The target is a ParB/Sulfiredoxin domain-containing protein from Pseudomonas: MEHGYQIALRPICEVLQSEQVDPVNVTMLRESIIRAGHWLEPIIVERSQGIVMDGNHRFNAALQLGLKRVPCIQLDYTDPRVCVRHWQTGQAFEVARIFTTIARGEIFPYKTTRHAFDPALPVVAIPLEHLYA

The starting binder is a nanobody, numbered sequentially along its chain: QVQLQESGGGLVQAGSSLRLACAATGSLVKFRYMGWYRQAPGKQRGMVAIIARSGSSNYADSVKGRFTISRDNAKNTVYLQMNSLKPEDTATYYCHALEDNPLSSDLYGPEYWGQGTQVTVSS

Backbone model:
Amino acid sequence: MEHGYQIALRPICEVLQSEQVDPVNVTMLRESIIRAGHWLEPIIVERSQGIVMDGNHRFNAALQLGLKRVPCIQLDYTDPRVCVRHWQTGQAFEVARIFTTIARGEIFPYKTTRHAFDPALPVVAIPLEHLYA
Amino acid sequence: QVQLQESGGGLVQAGSSLRLACAATGSLVKFRYMGWYRQAPGKQRGMVAIIARSGSSNYADSVKGRFTISRDNAKNTVYLQMNSLKPEDTATYYCHALEDNPLSSDLYGPEYWGQGTQVTVSS
């Protein structure tokens, strides 16, 4: 019964959005986070540069809340627990393209990549007051 | 239309146990996570426990070690075993469920709330 994922609080300024988001869903997410009073689902980021693998909407909700840190799971793309594919076709997505796109200051259109994680990602329960400082 | 029905609340003495249950009625939807929240008079509603479909769970600090959340995915039912109850646990307990969004794992589906069940812990 061991997932092996480590949770780290990462300064939000070190996290890089990777895909466009739907602003209506960001608002719904923000309100859900406020109601819970806790951060529940970590943002999954590439370890070295903080490129979001999963959680672009949660990242934007954190920005709207004025959080200074976000709970993250940090992975390398070589980690066998993560796999990235094209959203529409399911074909393997070239990881180098992710790094080059973000390095150019660009982000992908909504629904471009699909990251899968095995074992399943854990839930956390980090009080929001711990994330403002 | 999904409805959440709580049961198992009541008046108990400090140190006692209670088991809450919450079932989704008329529903075949898959829930990303289910959980329990509580609200004491004059306070904001706050998270008590959450459990994902995988069985991954977590708790507010005030209940860790005393409360255990579990779920039966086949019945769309979530349980809260509350041991060593304290007067501070007195509250209305609300079941919460978040529907999976079939279009994207990065999005939440609709949220559902139960009507609440009262737990009163006397000293």

The site combines helices and loops. The binder's CDR2 lies against the target's hydrophobic Leu40 and a loop running from Ala120 to Ala125. CDR3 reaches a helical face bearing Asn25, Leu29, Ser32 and Arg35, along with the polar stretch from Asp54 to Arg58, while CDR1 meets Glu41.

All structures here are computed, and every binding outcome is a prediction drawn from them. Each round alters the best design so far, called the reference, and is compared with it.

Round 1 puts isoleucine in place of the binder's Met34 and threonine in place of Ser56, and binding is predicted to be strongly disfavored. Position 34 has no stable target contact either way. Ser56 hydrogen-bonds to the backbone of the target's Val123, whereas threonine loses that bond, and the binder's Asn58 slips off Val124 and Ala125. The extra methyl may fit poorly, though either replacement could be responsible.

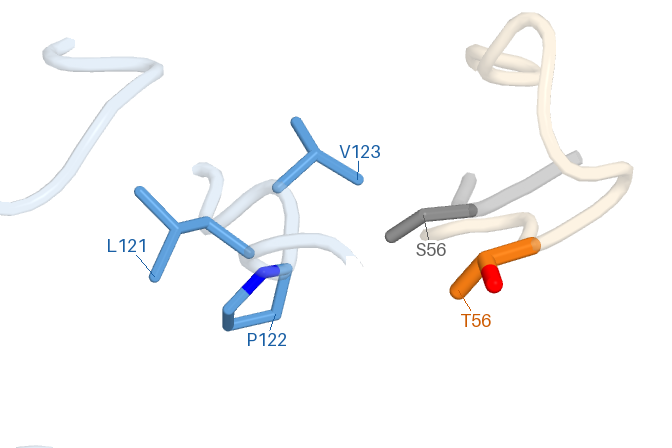
Threonine in place of Ser56 near the target's Leu121, Pro122 and Val123, with the old side chain gray, the new one orange and target residues blue. Here and below, any dashes link polar atoms that lie close in one sampled model; the text goes by what most predictions agree on, which may be fewer bonds.

In round 2, threonine in place of the binder's Asp106 is expected to weaken the complex greatly. Aspartate hydrogen-bonds to the target's Gly55 and His57 backbone and to the His57 side chain, and forms a salt bridge with Arg58. Threonine only grazes His57. Being neutral and branched, it probably cannot stand in for a carboxylate with so many partners.

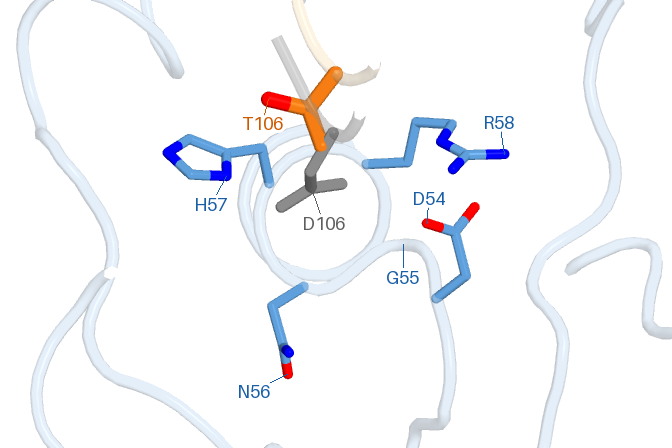
Threonine in place of Asp106, with the target's Asp54 through Arg58.

Round 3 tries alanine in place of the binder's Ser57, which in this model leaves it worse at binding. Both residues merely brush the target's Val123. Elsewhere, the binder's Ile50 loses its packing on Val123 and Met47 on Ala125, so the effect may be indirect, through the shape of CDR2.

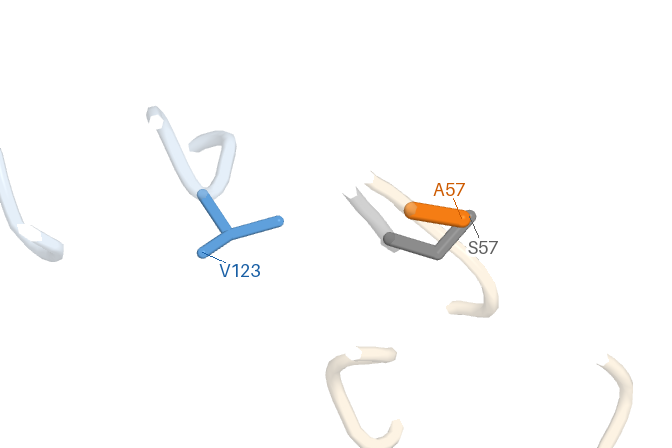
Alanine in place of Ser57, beside the target's Val123.

With tyrosine in place of the binder's Arg32 in round 4, the predicted interaction is heavily disfavored. Arginine forms a salt bridge with the target's Glu41, which a neutral ring cannot do. The variant cannot be placed on the target with confidence, so its own contacts are uncertain.

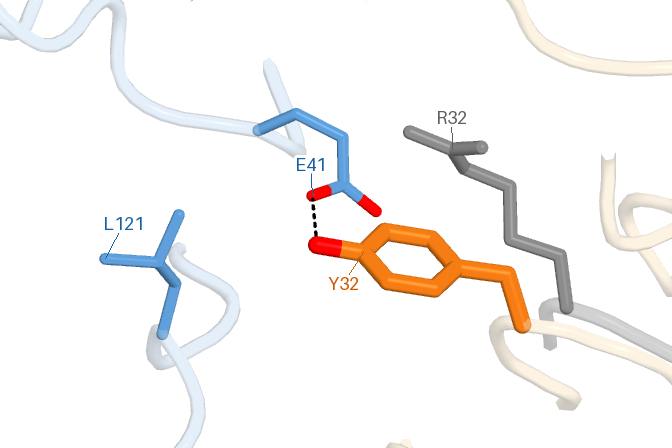
Tyrosine in place of Arg32, with the target's Glu41 and Leu121.

Round 5 brings tyrosine in place of the binder's Ser104, and this is expected to strengthen the complex. Serine scarcely reaches the target's Tyr110. Tyrosine rests against His57, Trp87, Tyr110 and Lys111 and hydrogen-bonds to Glu19, apparently filling space that the small side chain leaves empty. This design becomes the reference.

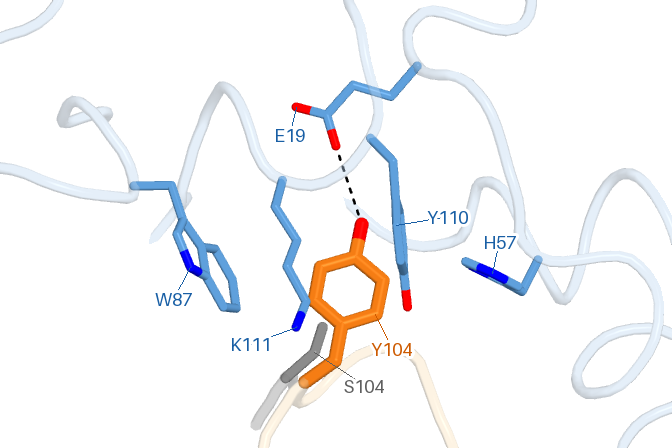
Tyrosine in place of Ser104, among the target's Glu19, His57, Trp87, Tyr110 and Lys111.

Round 6 combines glutamine in place of the binder's Leu103 with threonine in place of Leu107, and the modelled binding improves. Like the leucines before them, Gln103 skims the target's Trp87 and Lys111, and Thr107 sits against Asn25 and His57. The changes are in their neighbors: the binder's Asn101 gains a hydrogen bond to Asn25, and Tyr104 trades Glu19 and Trp87 for Asp22 and Asn25. Polar side chains may suit this polar patch, but neither can be credited alone. Both join Tyr104 in the reference.

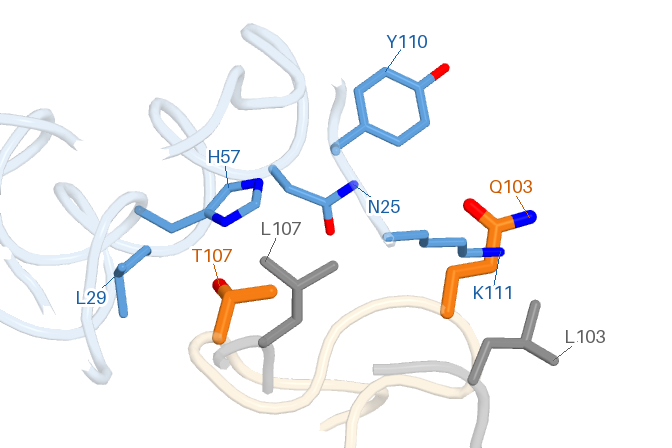
Glutamine in place of Leu103 and threonine in place of Leu107, near the target's Asn25, His57 and Lys111.

Under round 7's variant, serine in place of the binder's Arg32, interaction is predicted to be disfavored. Serine makes no lasting contact, and the salt bridge to the target's Glu41 disappears. Since both a small and a bulky neutral residue fall short here, arginine's charge and reach probably matter, even with the target's positive Arg58 nearby.

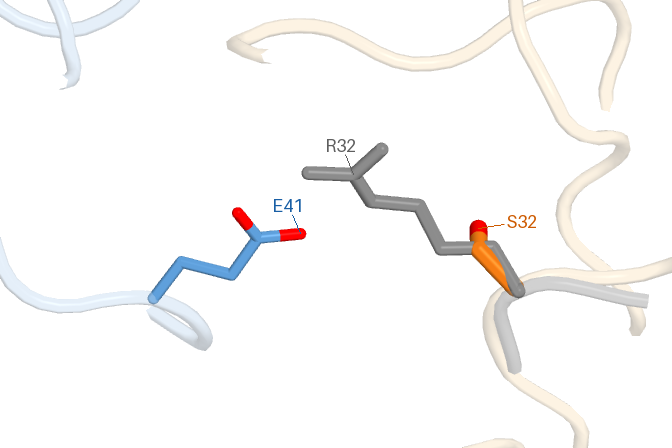
Serine in place of Arg32, with the target's Glu41.

In round 8, leucine in place of the binder's Asn101 is expected to weaken the complex. Leucine is similar in size but has no amide to hydrogen-bond with the target's Asn25. The binder's Tyr104 also comes away from Asp22 and His57, and the Asp106 backbone loses a hydrogen bond to Arg58. The asparagine may help position the rest of CDR3.

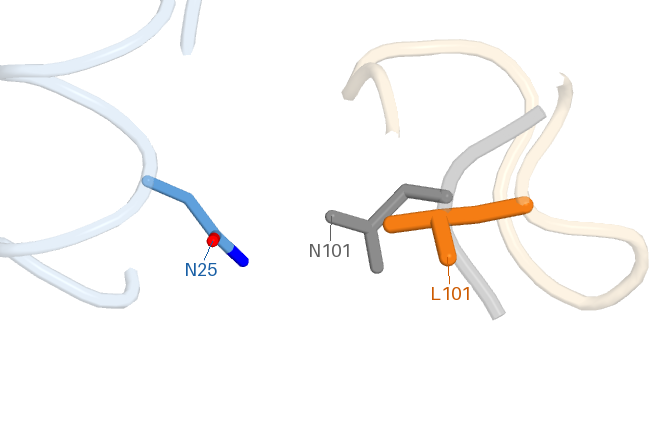
Leucine in place of Asn101, near the target's Asn25.

Round 9 puts arginine in place of the binder's Ser54 and asparagine in place of Tyr59, a pair that appears to bind less well in the model. Arginine settles against the target's Ala120, which serine only brushes, while position 59 stays at the fringe of Ala125. These contacts do not explain the decline.

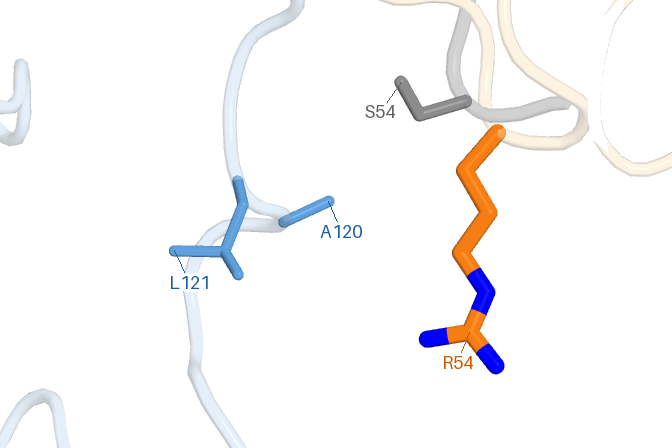
Arginine in place of Ser54, beside the target's Ala120 and Leu121.

With valine in place of the binder's Tyr104 in round 10, predicted binding falls. Tyrosine covers the target's Asp22, Asn25, His57 and Tyr110, while valine just reaches Asn25. Together with the earlier serine, this suggests that the position needs a large side chain, and that being hydrophobic is not enough.

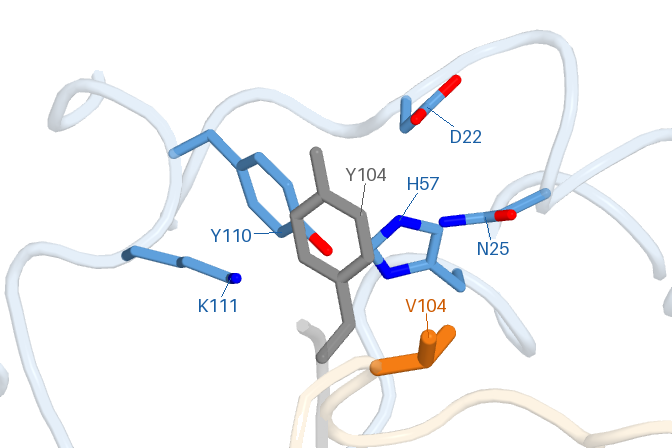
Valine in place of Tyr104, with the target's Asp22, Asn25, His57, Tyr110 and Lys111.

Round 11 introduces tyrosine in place of the binder's Ser56 and arginine in place of Ser57, which together are expected to weaken the complex. Tyrosine spreads over the target's Met1, His3 and Ala120 through Val123, exchanging serine's backbone hydrogen bond at Val123 for one at Ala120. Arginine stays peripheral, as Ser57 does. Either could carry the cost, but broader contact does not guarantee a better design.

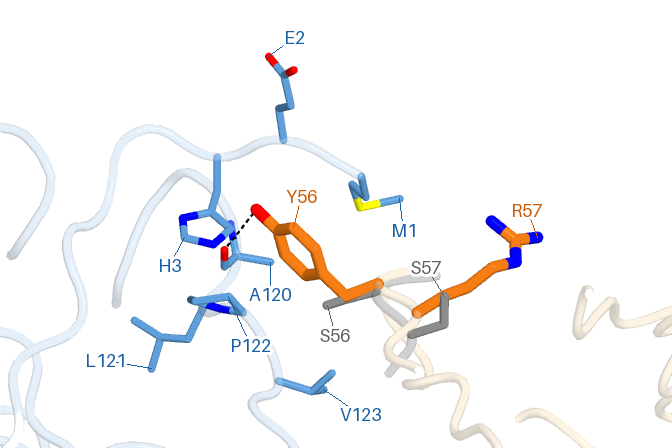
Tyrosine in place of Ser56 and arginine in place of Ser57, near the target's Met1 through His3 and Ala120 through Val123.

In round 12, threonine in place of the binder's Asn101 leaves modelled binding much worse. The hydrogen bond to the target's Asn25 goes, the binder shifts position, Tyr104 leaves Asp22 and Asn25, and the Asp106 backbone lets go of Arg58. Threonine is polar, yet loses the same bond as leucine, so the amide's length and geometry seem to count.

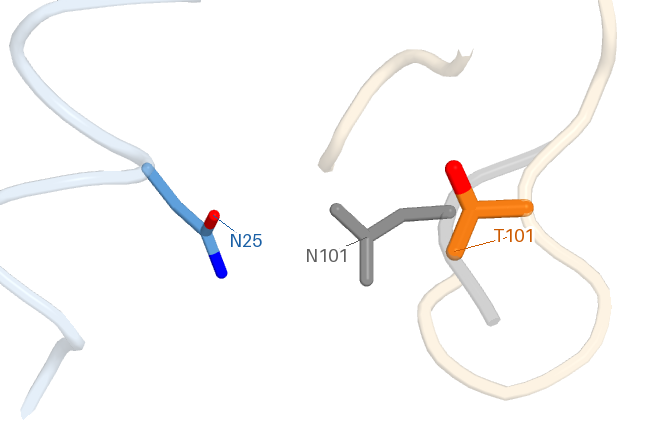
Threonine in place of Asn101, near the target's Asn25.

Round 13 tests tryptophan in place of the binder's Ile50, and the computed interaction is strongly disfavored. Isoleucine lies against both Leu40 and Val123 of the target, but tryptophan keeps only Leu40. The broad, rigid ring presumably fits this hydrophobic spot less well than a compact branched chain.

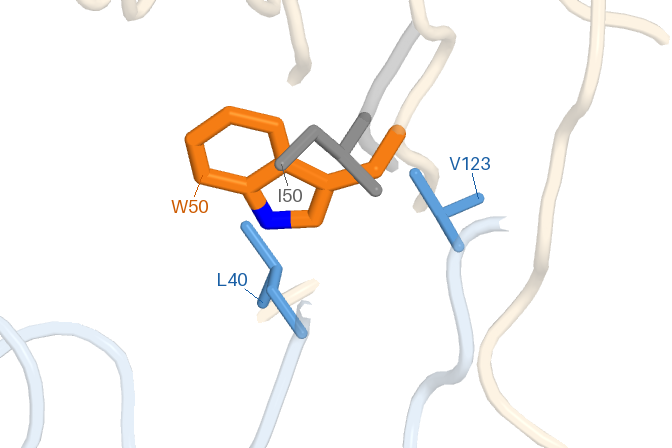
Tryptophan in place of Ile50, with the target's Leu40 and Val123.

In round 14, valine in place of the binder's Ser57 and leucine in place of Tyr108 are expected to weaken the complex substantially. Position 57 still only grazes the target's Val123. Leucine preserves tyrosine's contacts with Leu29 and Ser32 but loses both the packing and the hydrogen bond at Glu41. The missing hydroxyl is a plausible cause, although valine may contribute, since alanine alone is unfavorable at 57.

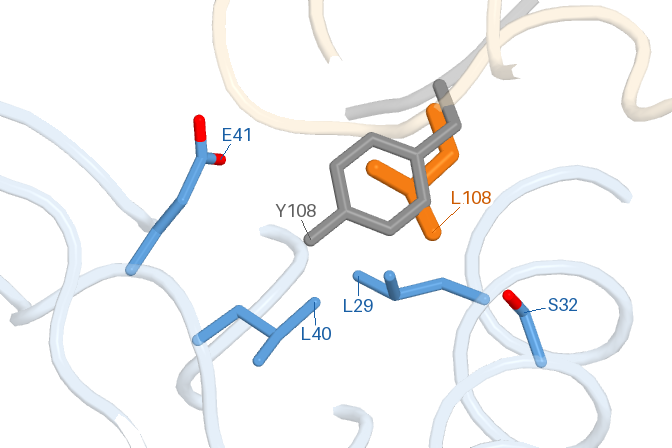
Leucine in place of Tyr108, among the target's Leu29, Ser32, Leu40 and Glu41.

Round 15 puts valine in place of the binder's Ala52, making it much worse at binding in this model. Valine presses on the target's Val123, which alanine hardly touches. However, the binder's Ser56 loses its hydrogen bond to the Val123 backbone and Asn58 leaves Ala125. The added bulk may prop the two loops apart.

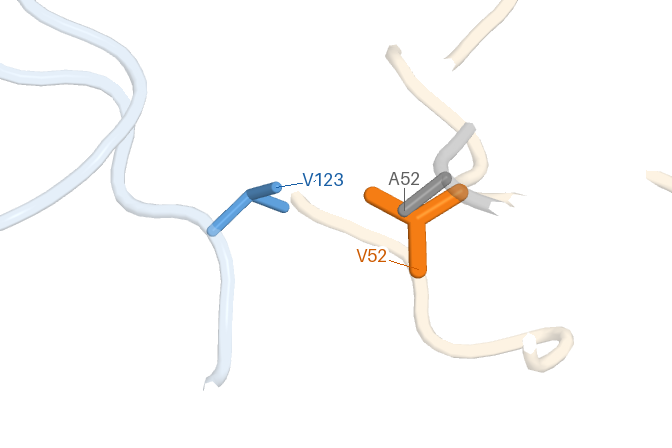
Valine in place of Ala52, beside the target's Val123.

With arginine in place of the binder's Tyr59 in round 16, predicted binding is essentially unaffected. Both side chains make only glancing contact with the target's Ala125, which probably explains why such different chemistry is tolerated. The reference keeps its tyrosine.

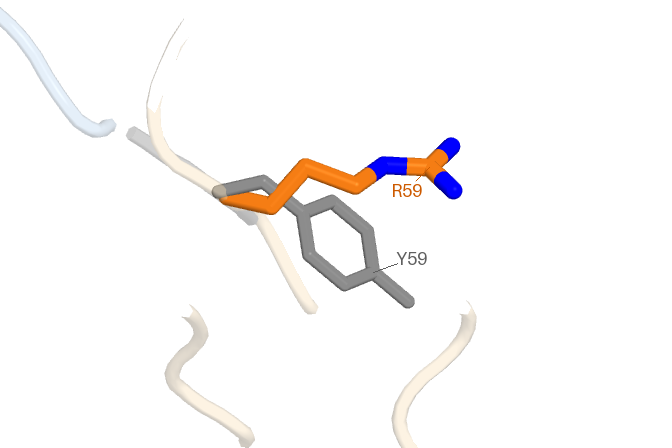
Arginine in place of Tyr59, with no target residue close enough to be drawn.

In round 17, glutamate in place of the binder's Asn58 is expected to weaken the complex. Asparagine hydrogen-bonds to the target's Val123 backbone and lies along Val123, Val124 and Ala125. Glutamate retains only the packing on Val123, and the binder's Ser56 loses its backbone bond too. A longer, charged side chain that cannot donate a hydrogen bond seems ill suited to this nonpolar stretch.

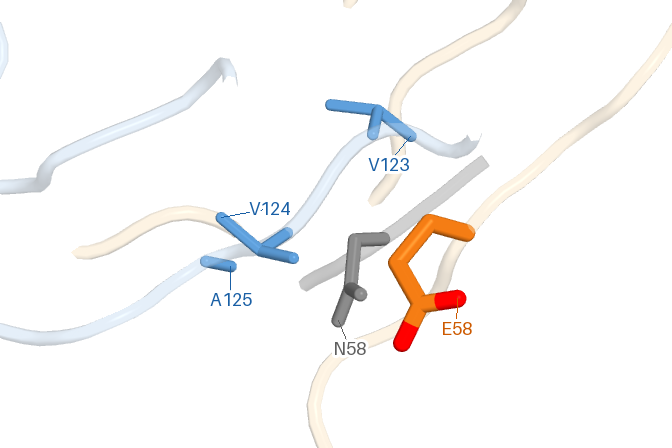
Glutamate in place of Asn58, along the target's Val123, Val124 and Ala125.

Round 18 places arginine in place of the binder's Leu98, and the model indicates better binding. Leucine has no stable contact, whereas arginine reaches the target's Ser32 and hydrogen-bonds to it. The binder's Met47 also gains packing on Leu40, and Ser56 on Pro122. These gains apparently outweigh any repulsion from the target's nearby Arg35, and the replacement is kept.

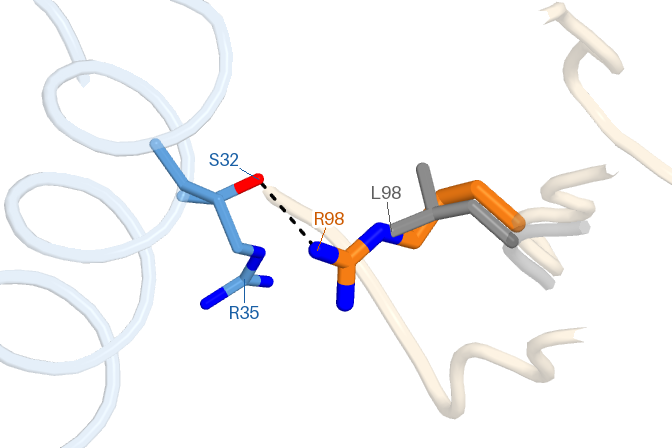
Arginine in place of Leu98, with the target's Ser32 and Arg35.

That design is the best overall. It carries Arg98, Gln103, Tyr104 and Thr107, all in CDR3, and is predicted to bind far better than the starting nanobody, with a confidently modelled interface.

Its sequence is: QVQLQESGGGLVQAGSSLRLACAATGSLVKFRYMGWYRQAPGKQRGMVAIIARSGSSNYADSVKGRFTISRDNAKNTVYLQMNSLKPEDTATYYCHAREDNPQYSDTYGPEYWGQGTQVTVSS

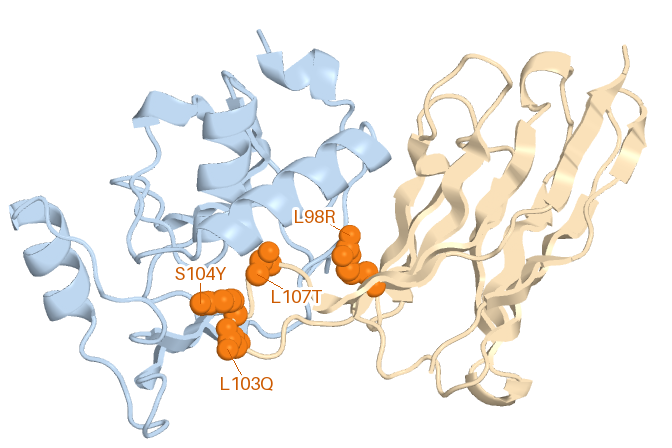
The whole final complex, with the target pale blue, the binder pale orange and the side chains that differ from the start as orange spheres.

For this target, the predictions favor a CDR3 with well-placed polar groups and a large aromatic residue. The binder's Asp106 supplies a carboxylate to the backbone and side chain around the target's His57, and Tyr104 spans Asp22, Asn25, His57 and Tyr110. Position 101 needs an amide for Asn25, and 98 benefits from a long hydrogen-bond donor reaching Ser32. Gln103 and Thr107 are supported as a pair. The target's Glu41 is best met by the binder's positive Arg32, and probably also by the hydroxyl of Tyr108.

Along the target's Val123 loop, the predictions favor a close fit from modest side chains: the binder's Ile50 for hydrophobic packing, a small Ala52, serine at 57, and Ser56 and Asn58 for hydrogen bonds to the target backbone. They argue against extra bulk at 50 or 52, a negative charge at 58, a small residue at 104, and giving up the polar contacts at 32, 101 or 106.